Interviewer: The target is serine/threonine-protein phosphatase 2A 55 kDa regulatory subunit B from Coregonus sp. 'balchen', possibly just one domain of it.

Target sequence: MVCLSLACLRVFEEPEDPSTRSFFSEIISSISDIKFSHSGRFLMTRDYLTVKVWDLNMETRPVQTYQVHDYLRGKLCSLYENDCIFDKFECVWNGSDSVIMTGSYNNFFRMFDRNTKKDVTLEASRENSKPRAILKPRKEASKKILHSAWHPQENIIAVAASNNLYIFQDKVT

Starting minibinder: EDYPINILKQFKELLAKLFEEGPEYNLFDSEGNVIAKIILKKKDGKKIIEAEYKGKTYTYTVE

Predicted structure:
Amino acid sequence: MVCLSLACLRVFEEPEDPSTRSFFSEIISSISDIKFSHSGRFLMTRDYLTVKVWDLNMETRPVQTYQVHDYLRGKLCSLYENDCIFDKFECVWNGSDSVIMTGSYNNFFRMFDRNTKKDVTLEASRENSKPRAILKPRKEASKKILHSAWHPQENIIAVAASNNLYIFQDKVT
Amino acid sequence: EDYPINILKQFKELLAKLFEEGPEYNLFDSEGNVIAKIILKKKDGKKIIEAEYKGKTYTYTVE
Repeated sequence: MVCLSLACLRVFEEPEDPSTRSFFSEIISSISDIKFSHSGRFLMTRDYLTVKVWDLNMETRPVQTYQVHDYLRGKLCSLYENDCIFDKFECVWNGSDSVIMTGSYNNFFRMFDRNTKKDVTLEASRENSKPRAILKPRKEASKKILHSAWHPQENIIAVAASNNLYIFQDKVT
Repeated sequence: EDYPINILKQFKELLAKLFEEGPEYNLFDSEGNVIAKIILKKKDGKKIIEAEYKGKTYTYTVE
């Protein structure tokens, strides 16, 4: 691909709010994953705290922003000292581009429905999944979900938590 | 049938990343039951998944 005929550079960037700038601003705004939607119309970006969905025709603001674990904003210094602030989380689209999924700490992962605006938080654990839990990330920096995948045709997801792989799908009754 | 193992083979991008991070994984279903033990190997330039499931070992080459 590396063709100079694509030299017209488009930059997807929100204007920075100076009132919220901190020492960590550049670190937490670093993009750890980027995915085109299956339709090709949208671009999704994950940074440390958020997932943003961009319309390819609107470079200056995302059409949607999802807070993944915003409560960590008050703990950035501790996360920096434990090297957790550099964790590179991924994000994925479901097959219909209607839901996005991304990982967090404590082996939690989150799914955001773009149409209904509802979300679900699940825990990847050796016990039954929980639909929602209060996140308490202070205990284990190693508990995190960085890698995940959504099956392109089926409502089936896989998440990786340390050396464990979890497969979630709808139950058939 | 071995539905979770057959599904895992379809997550090629995820598996490629897991090959970079570590050789061994435990596969769990949504209820937390251990289904299989997975070993990711690179041999002769090929990526190989070995799965131990119900006392048998299965090998799958990722293309």

Designer: Every structure and outcome here is a computed prediction, untested by experiment.

Interviewer: The first trial is p.Leu14Ile, in the binder's second helix. The starting design has no reliable placement on the target, so Leu14 has no known partners. Rate the edit's predicted effect on binding.

Designer: Harmful, most likely. The variant cannot be placed either, so contacts offer no explanation. The start remains the incumbent.

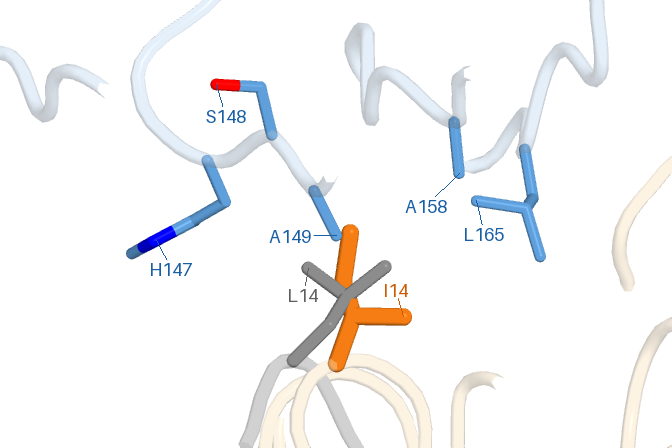
The p.Leu14Ile edit near target His147, Ser148, Ala149, Ala158 and Leu165, with the old side chain gray, the new one orange and target residues blue. Dashes in these pictures mark polar contacts in a single prediction; some don't hold up in repeat predictions, and the text doesn't count them.

Interviewer: Consider p.Leu14Ile with p.Lys17Phe, in the same helix and also without known partners. Does the pair raise, lower or preserve predicted binding?

Designer: Lowers it. Trading a charge for an aromatic ring leaves the pose uncertain, and neither edit stays.

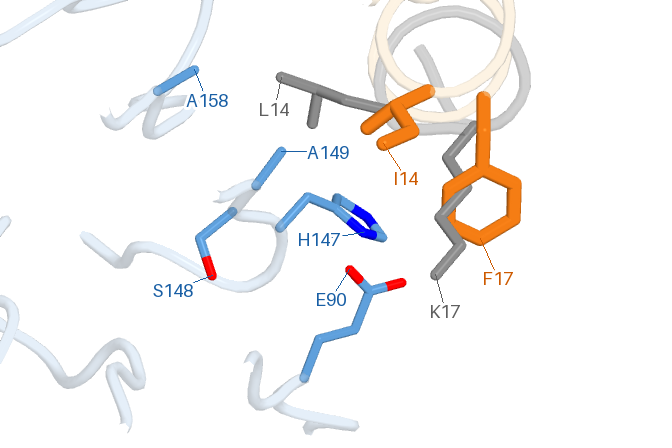
The p.Leu14Ile and p.Lys17Phe edits near target Glu90, His147, Ser148, Ala149 and Ala158.

Interviewer: Next are p.Glu21Ala in that helix and p.Glu24Asp in the first strand, again with no contacts to go on. Are they expected to increase affinity?

Designer: No; a decrease is expected. One removes a carboxylate and the other shortens its reach, but without a dependable pose the cause is unclear. Both are dropped.

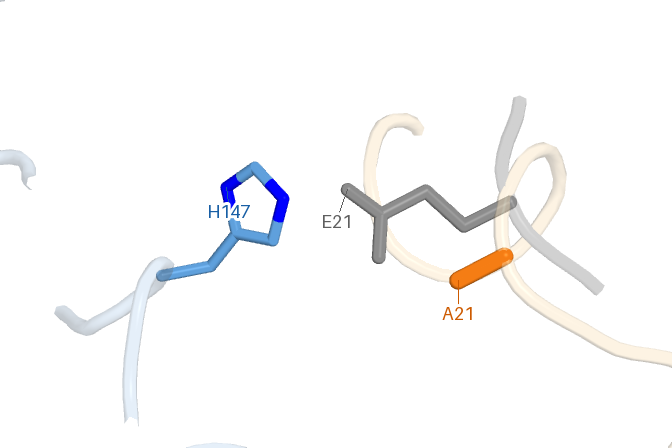
The p.Glu21Ala edit near target His147.

Interviewer: Binder Glu31 lies in a loop, its partners unknown. Does p.Glu31Lys weaken or strengthen the modelled association?

Designer: Neither. Reversing the charge leaves the placement unresolved, and the incumbent stands.

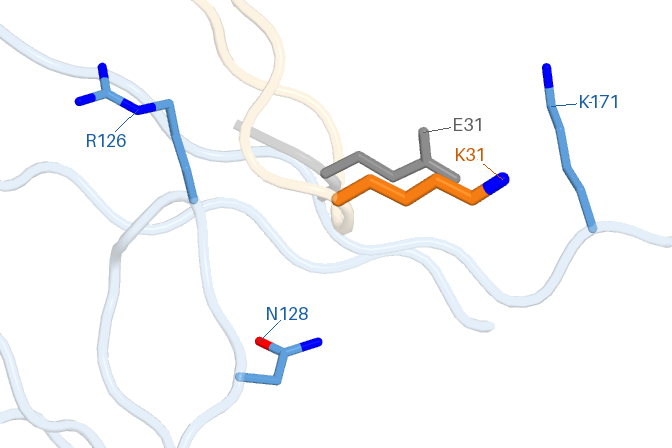
The p.Glu31Lys edit near target Arg126, Asn128 and Lys171.

Interviewer: Binder Lys37, in the second strand, likewise has no assignable contacts. Rate the predicted effect of p.Lys37Tyr.

Designer: Beneficial, most likely, and by a large margin. The binder now has a credible pose, with Tyr37 against target Arg132. An aromatic ring can lie along an arginine where a lysine would be repelled, which may explain the gain. This becomes the incumbent.

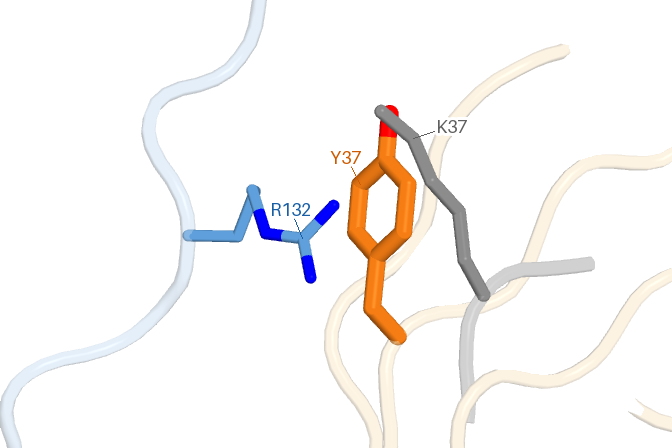
The p.Lys37Tyr edit beside target Arg132.

Interviewer: Consider p.Gln10Asp with p.Gly22Lys. Gln10, in the binder's first helix, hydrogen-bonds to target His151, while loop residue Gly22 has no steady partner. What happens to predicted binding?

Designer: It is preserved. Asp10 keeps that bond and also touches target Pro152, and Lys22 meets target Ser162 and hydrogen-bonds to Asn163. However, binder Glu21 loses its salt bridge to target Arg138, and binder Glu24 its bonds to the target backbone. Gains and losses may cancel, and the pair is not kept.

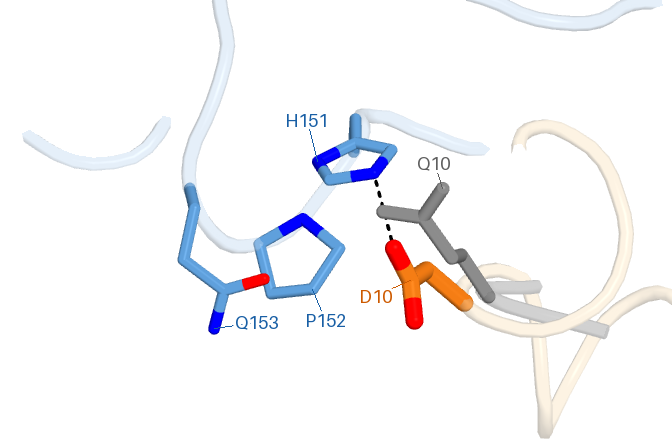
The p.Gln10Asp edit beside target His151, Pro152 and Gln153.

Interviewer: Now p.Glu21Lys with p.Asn26Ser. Binder Glu21 has that salt bridge and a hydrogen bond to target His147. Asn26, in the first strand, touches target Pro131, bonds to Arg132's backbone and pairs backbones with Asn163 and Leu165. Is affinity expected to increase?

Designer: No; a large decrease is expected. Lys21 only grazes target His147 and Ser162, and Ser26 retains just the backbone pairing. A positive charge near Arg138 and a shorter reach at 26 could each hurt. The incumbent stays.

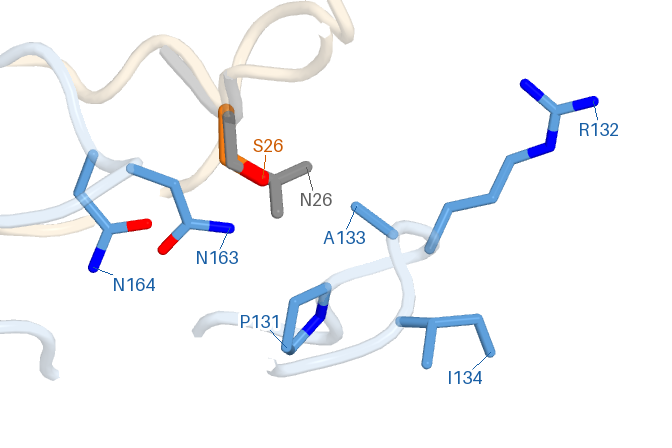
The p.Asn26Ser edit among target Pro131, Arg132, Ala133, Ile134, Asn163 and Asn164.

Interviewer: Take p.Glu21Ser with p.Phe28Asn. Glu21 holds target Arg138 and His147. Phe28, in the binder's first strand, lies against target Arg126, Ser129, Pro131, Asn164 and Tyr166, pairing backbones with Leu165 and Ile167. Does the modelled association weaken or strengthen?

Designer: It weakens. Ser21 reaches Arg138 only through its backbone. Asn28 keeps the pairing and Tyr166 and hydrogen-bonds to Asn164, but gives up the ring's other contacts. Lost packing or the lost salt bridge may be responsible; both edits are discarded.

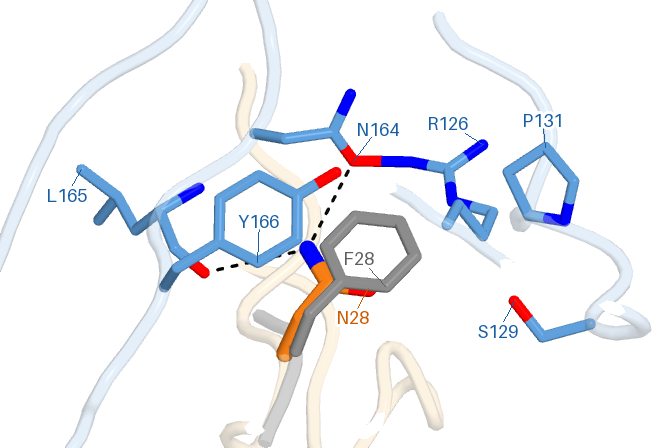
The p.Phe28Asn edit among target Arg126, Ser129, Pro131, Asn164, Leu165 and Tyr166.

Interviewer: Rate the predicted effect of p.Gln10Asp with p.Tyr60Phe. Gln10 bonds to target His151, and Tyr60, in the binder's fourth strand, has no stable target contact.

Designer: Beneficial, most likely. Asp10 keeps the bond and Phe60 stays off the target, so their own contacts explain little. Binder Phe11 gains target Ile157 and Ile167, and binder Leu14 gains target Ser148, suggesting a subtle reseating, though some contacts elsewhere go. Both edits enter the incumbent, with neither credited alone.

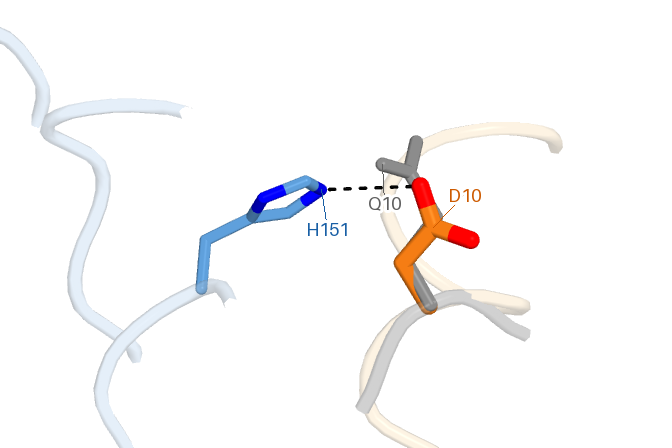
The p.Gln10Asp edit beside target His151.

Interviewer: Consider p.Phe28Ser with p.Asp29Trp. Binder Phe28 now covers target Glu127, Pro131, Asn164 and Tyr166, while loop residue Asp29 brushes Tyr166 and Ile167. Is predicted binding raised, lowered or preserved?

Designer: Lowered, greatly. Ser28 keeps only Tyr166 and the backbone pairing. Trp29 rests on target Ile167, while binder Phe11 loses both Ile167 and Ile157. Serine may cover too little, or tryptophan may crowd the site. Neither is retained.

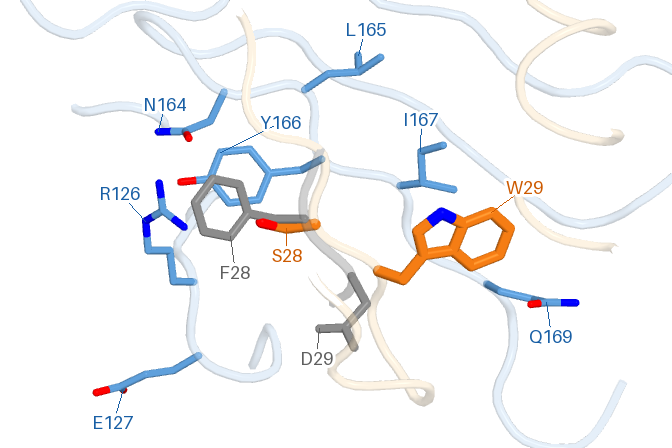
The p.Phe28Ser and p.Asp29Trp edits among target Arg126, Glu127, Asn164, Leu165, Tyr166, Ile167 and Gln169.

Interviewer: Next, p.Glu21Ser with p.Tyr37Lys. Binder Glu21 engages target Arg138 and His147, and binder Tyr37 leans on target Arg132. Is higher affinity expected?

Designer: No; a decrease is expected. Neither replacement holds a steady target contact. That fits the earlier benefit of tyrosine, although the loss of glutamate may contribute too. The incumbent is unchanged.

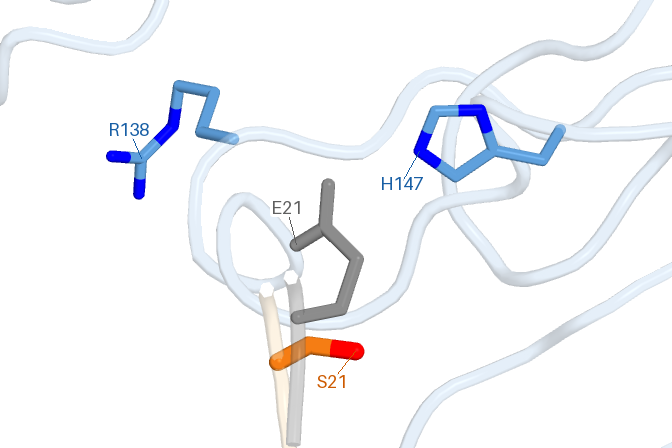
The p.Glu21Ser edit near target Arg138 and His147.

Interviewer: Then p.Phe11Trp with p.Phe28Met. Binder loop residue Phe11 nestles among target Ala149, Trp150, His151, Ile156, Ile157, Ala158 and Ile167. Phe28 still covers target Glu127, Pro131, Asn164 and Tyr166. Does the modelled association weaken or strengthen?

Designer: Neither. Trp11 meets the same residues, and Met28 loses only Pro131. The largely hydrophobic patch seems to accept a bigger ring, and methionine may supply enough nonpolar surface. The pair is not adopted.

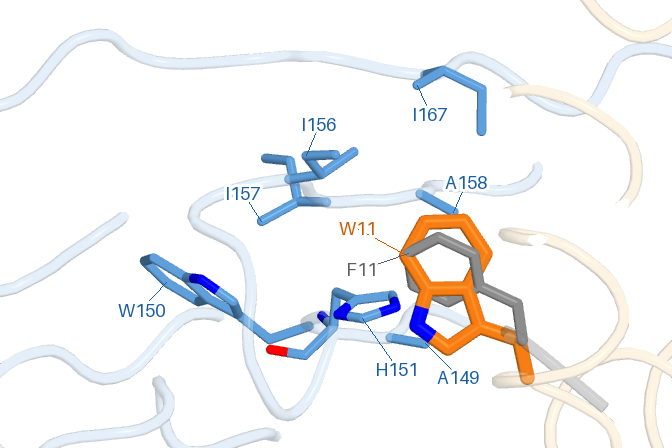
The p.Phe11Trp edit among target Ala149, Trp150, His151, Ile156, Ile157, Ala158 and Ile167.

Interviewer: Rate the predicted effect of p.Gly22Lys with p.Phe28Arg. Binder Gly22 just skims target Arg138, and Phe28 has those same partners.

Designer: Beneficial, most likely. Lys22 lies against target Ser162 and Asn163. Arg28 keeps the backbone pairing, contacts target Arg126 and Tyr166, and hydrogen-bonds to Asn164, as binder Asn26 now does. These long side chains may offer enough packing and polar contact to outweigh the like charge of Arg126 and the loss of binder Glu21's salt bridge. Together they join the incumbent.

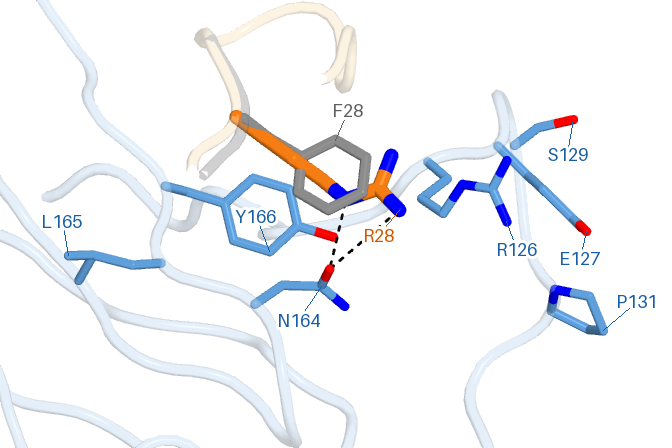
The p.Phe28Arg edit among target Arg126, Glu127, Ser129, Pro131, Asn164, Leu165 and Tyr166.

Interviewer: Consider p.Glu24Met with p.Glu31Asp. Binder Glu24 only brushes target Asn163, and binder Glu31 target Arg126. How does predicted binding respond?

Designer: It is preserved. Met24 still grazes Asn163, and Asp31 skims target Ser125, Arg126 and Asn128. Both positions seem too peripheral here for these edits to matter, and the incumbent stands.

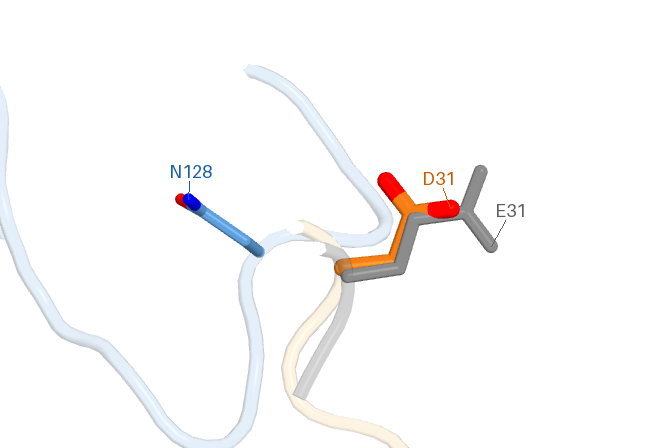
The p.Glu31Asp edit near target Asn128.

Interviewer: Now p.Leu14Phe with p.Glu31Ile. Binder Leu14 sits against target His147, Ser148, Ala149 and Ala158, while Glu31 lightly touches target Arg126. Is affinity expected to increase?

Designer: No; a decrease is expected. Phe14 has the same neighbours and Ile31 grazes target Ser125 and Asn128, but binder Lys17 loses contact with target Glu90. Perhaps leucine's shape suits this site better, which would fit the earlier isoleucine result, though Ile31 could also be responsible. Both are dropped.

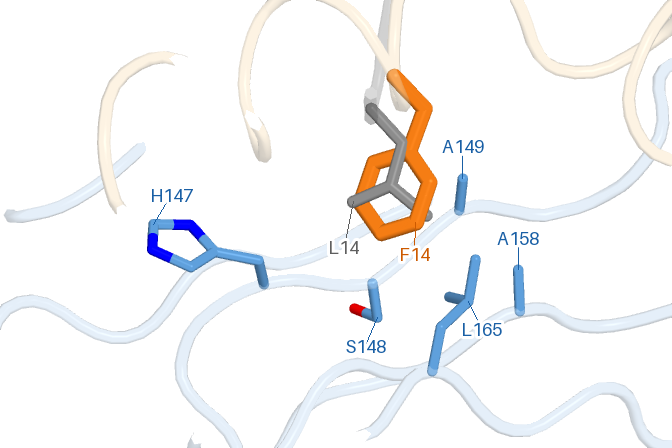
The p.Leu14Phe edit among target His147, Ser148, Ala149, Ala158 and Leu165.

Interviewer: Binder Arg28 contacts target Arg126, Asn164 and Tyr166, with a hydrogen bond to Asn164. Does p.Arg28Val weaken or strengthen the modelled association?

Designer: Neither. Val28 keeps that packing and the backbone pairing, shedding both the hydrogen bond and the nearby like charges. Those may offset each other, and valine suits strands. Arginine is apparently not essential, but it stays.

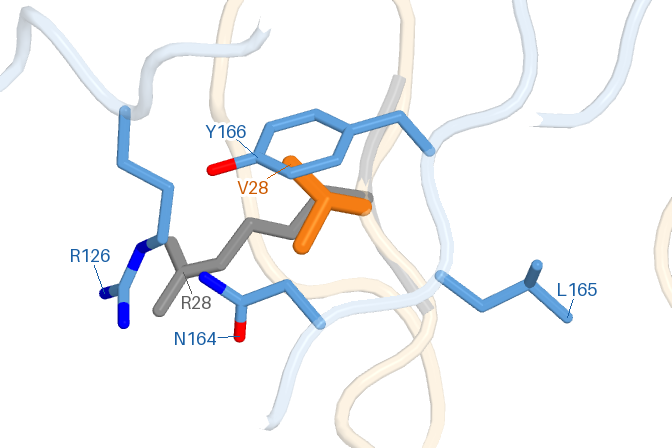
The p.Arg28Val edit among target Arg126, Asn164, Leu165 and Tyr166.

Interviewer: Rate the predicted effect of p.Lys22Glu with p.Tyr25Glu. Binder Lys22 rests on target Ser162 and Asn163, and Tyr25, in the first strand, on Asn163 and Asn164.

Designer: Harmful, most likely, and severely so. Neither glutamate holds onto the target, and binder Lys17 and Leu18 lose target Glu90 and His147 respectively. Replacing the side chains covering this loop with acids may unseat the binder, though the blame cannot be divided. The incumbent stays.

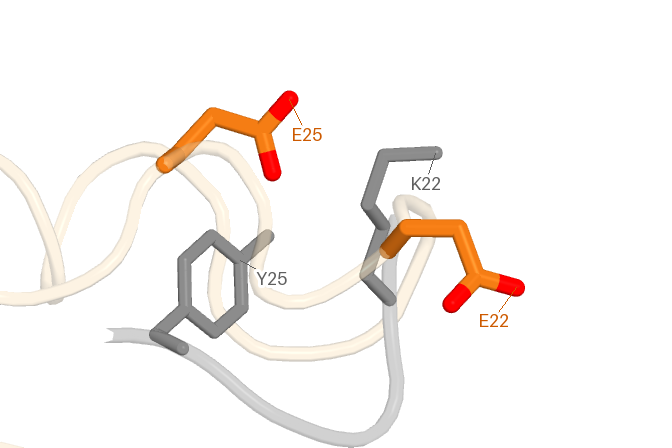
The p.Tyr25Glu and p.Lys22Glu edits, with the old binder laid onto the new pose and no target residue close enough to draw.

Interviewer: Which design is best overall?

Designer: The one carrying p.Gln10Asp, p.Gly22Lys, p.Phe28Arg, p.Lys37Tyr and p.Tyr60Phe. It is predicted to bind far better than the start, through a confidently modelled interface.

Final sequence: EDYPINILKDFKELLAKLFEEKPEYNLRDSEGNVIAYIILKKKDGKKIIEAEYKGKTYTFTVE

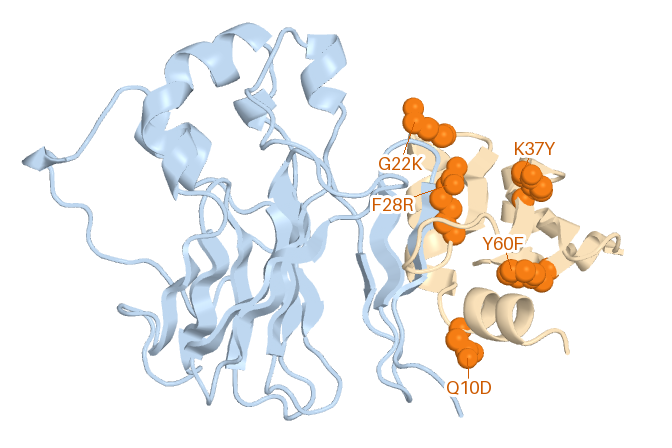
The final complex, with the target pale blue, the binder pale orange and side chains that differ from the start as orange spheres.

Interviewer: What does this target want from a binder?

Designer: The predictions favor backbone pairing of binder positions 26, 28 and 30 with target Asn163, Leu165 and Ile167. Beside that, they favor hydrophobic packing: an aromatic at 11 near target Trp150 and Ile156, Leu14 over Ala149 and Ala158, Leu18 by Ala160, and Leu27 on Leu165 and Ile167. In the model, binder Asp10 and Glu21 hydrogen-bond to target His151 and His147 respectively, and binder Lys17 forms a salt bridge with target Glu90.

They also favor binder Lys22, Tyr25 and Asn26 around the target's Ser162 to Asn164 loop, and a side chain at 28 with some nonpolar surface to lay on target Tyr166; phenylalanine, methionine, arginine and valine all appear workable. Tyr37 gives the clearest single gain, although its contact with target Arg132 is absent from the final model.

The predictions argue against isoleucine at 14. More tentatively, since these edits come in pairs, they disfavor phenylalanine there, replacing Glu21, serine at 26, small polar residues at 28, tryptophan at 29, and acids at 22 and 25.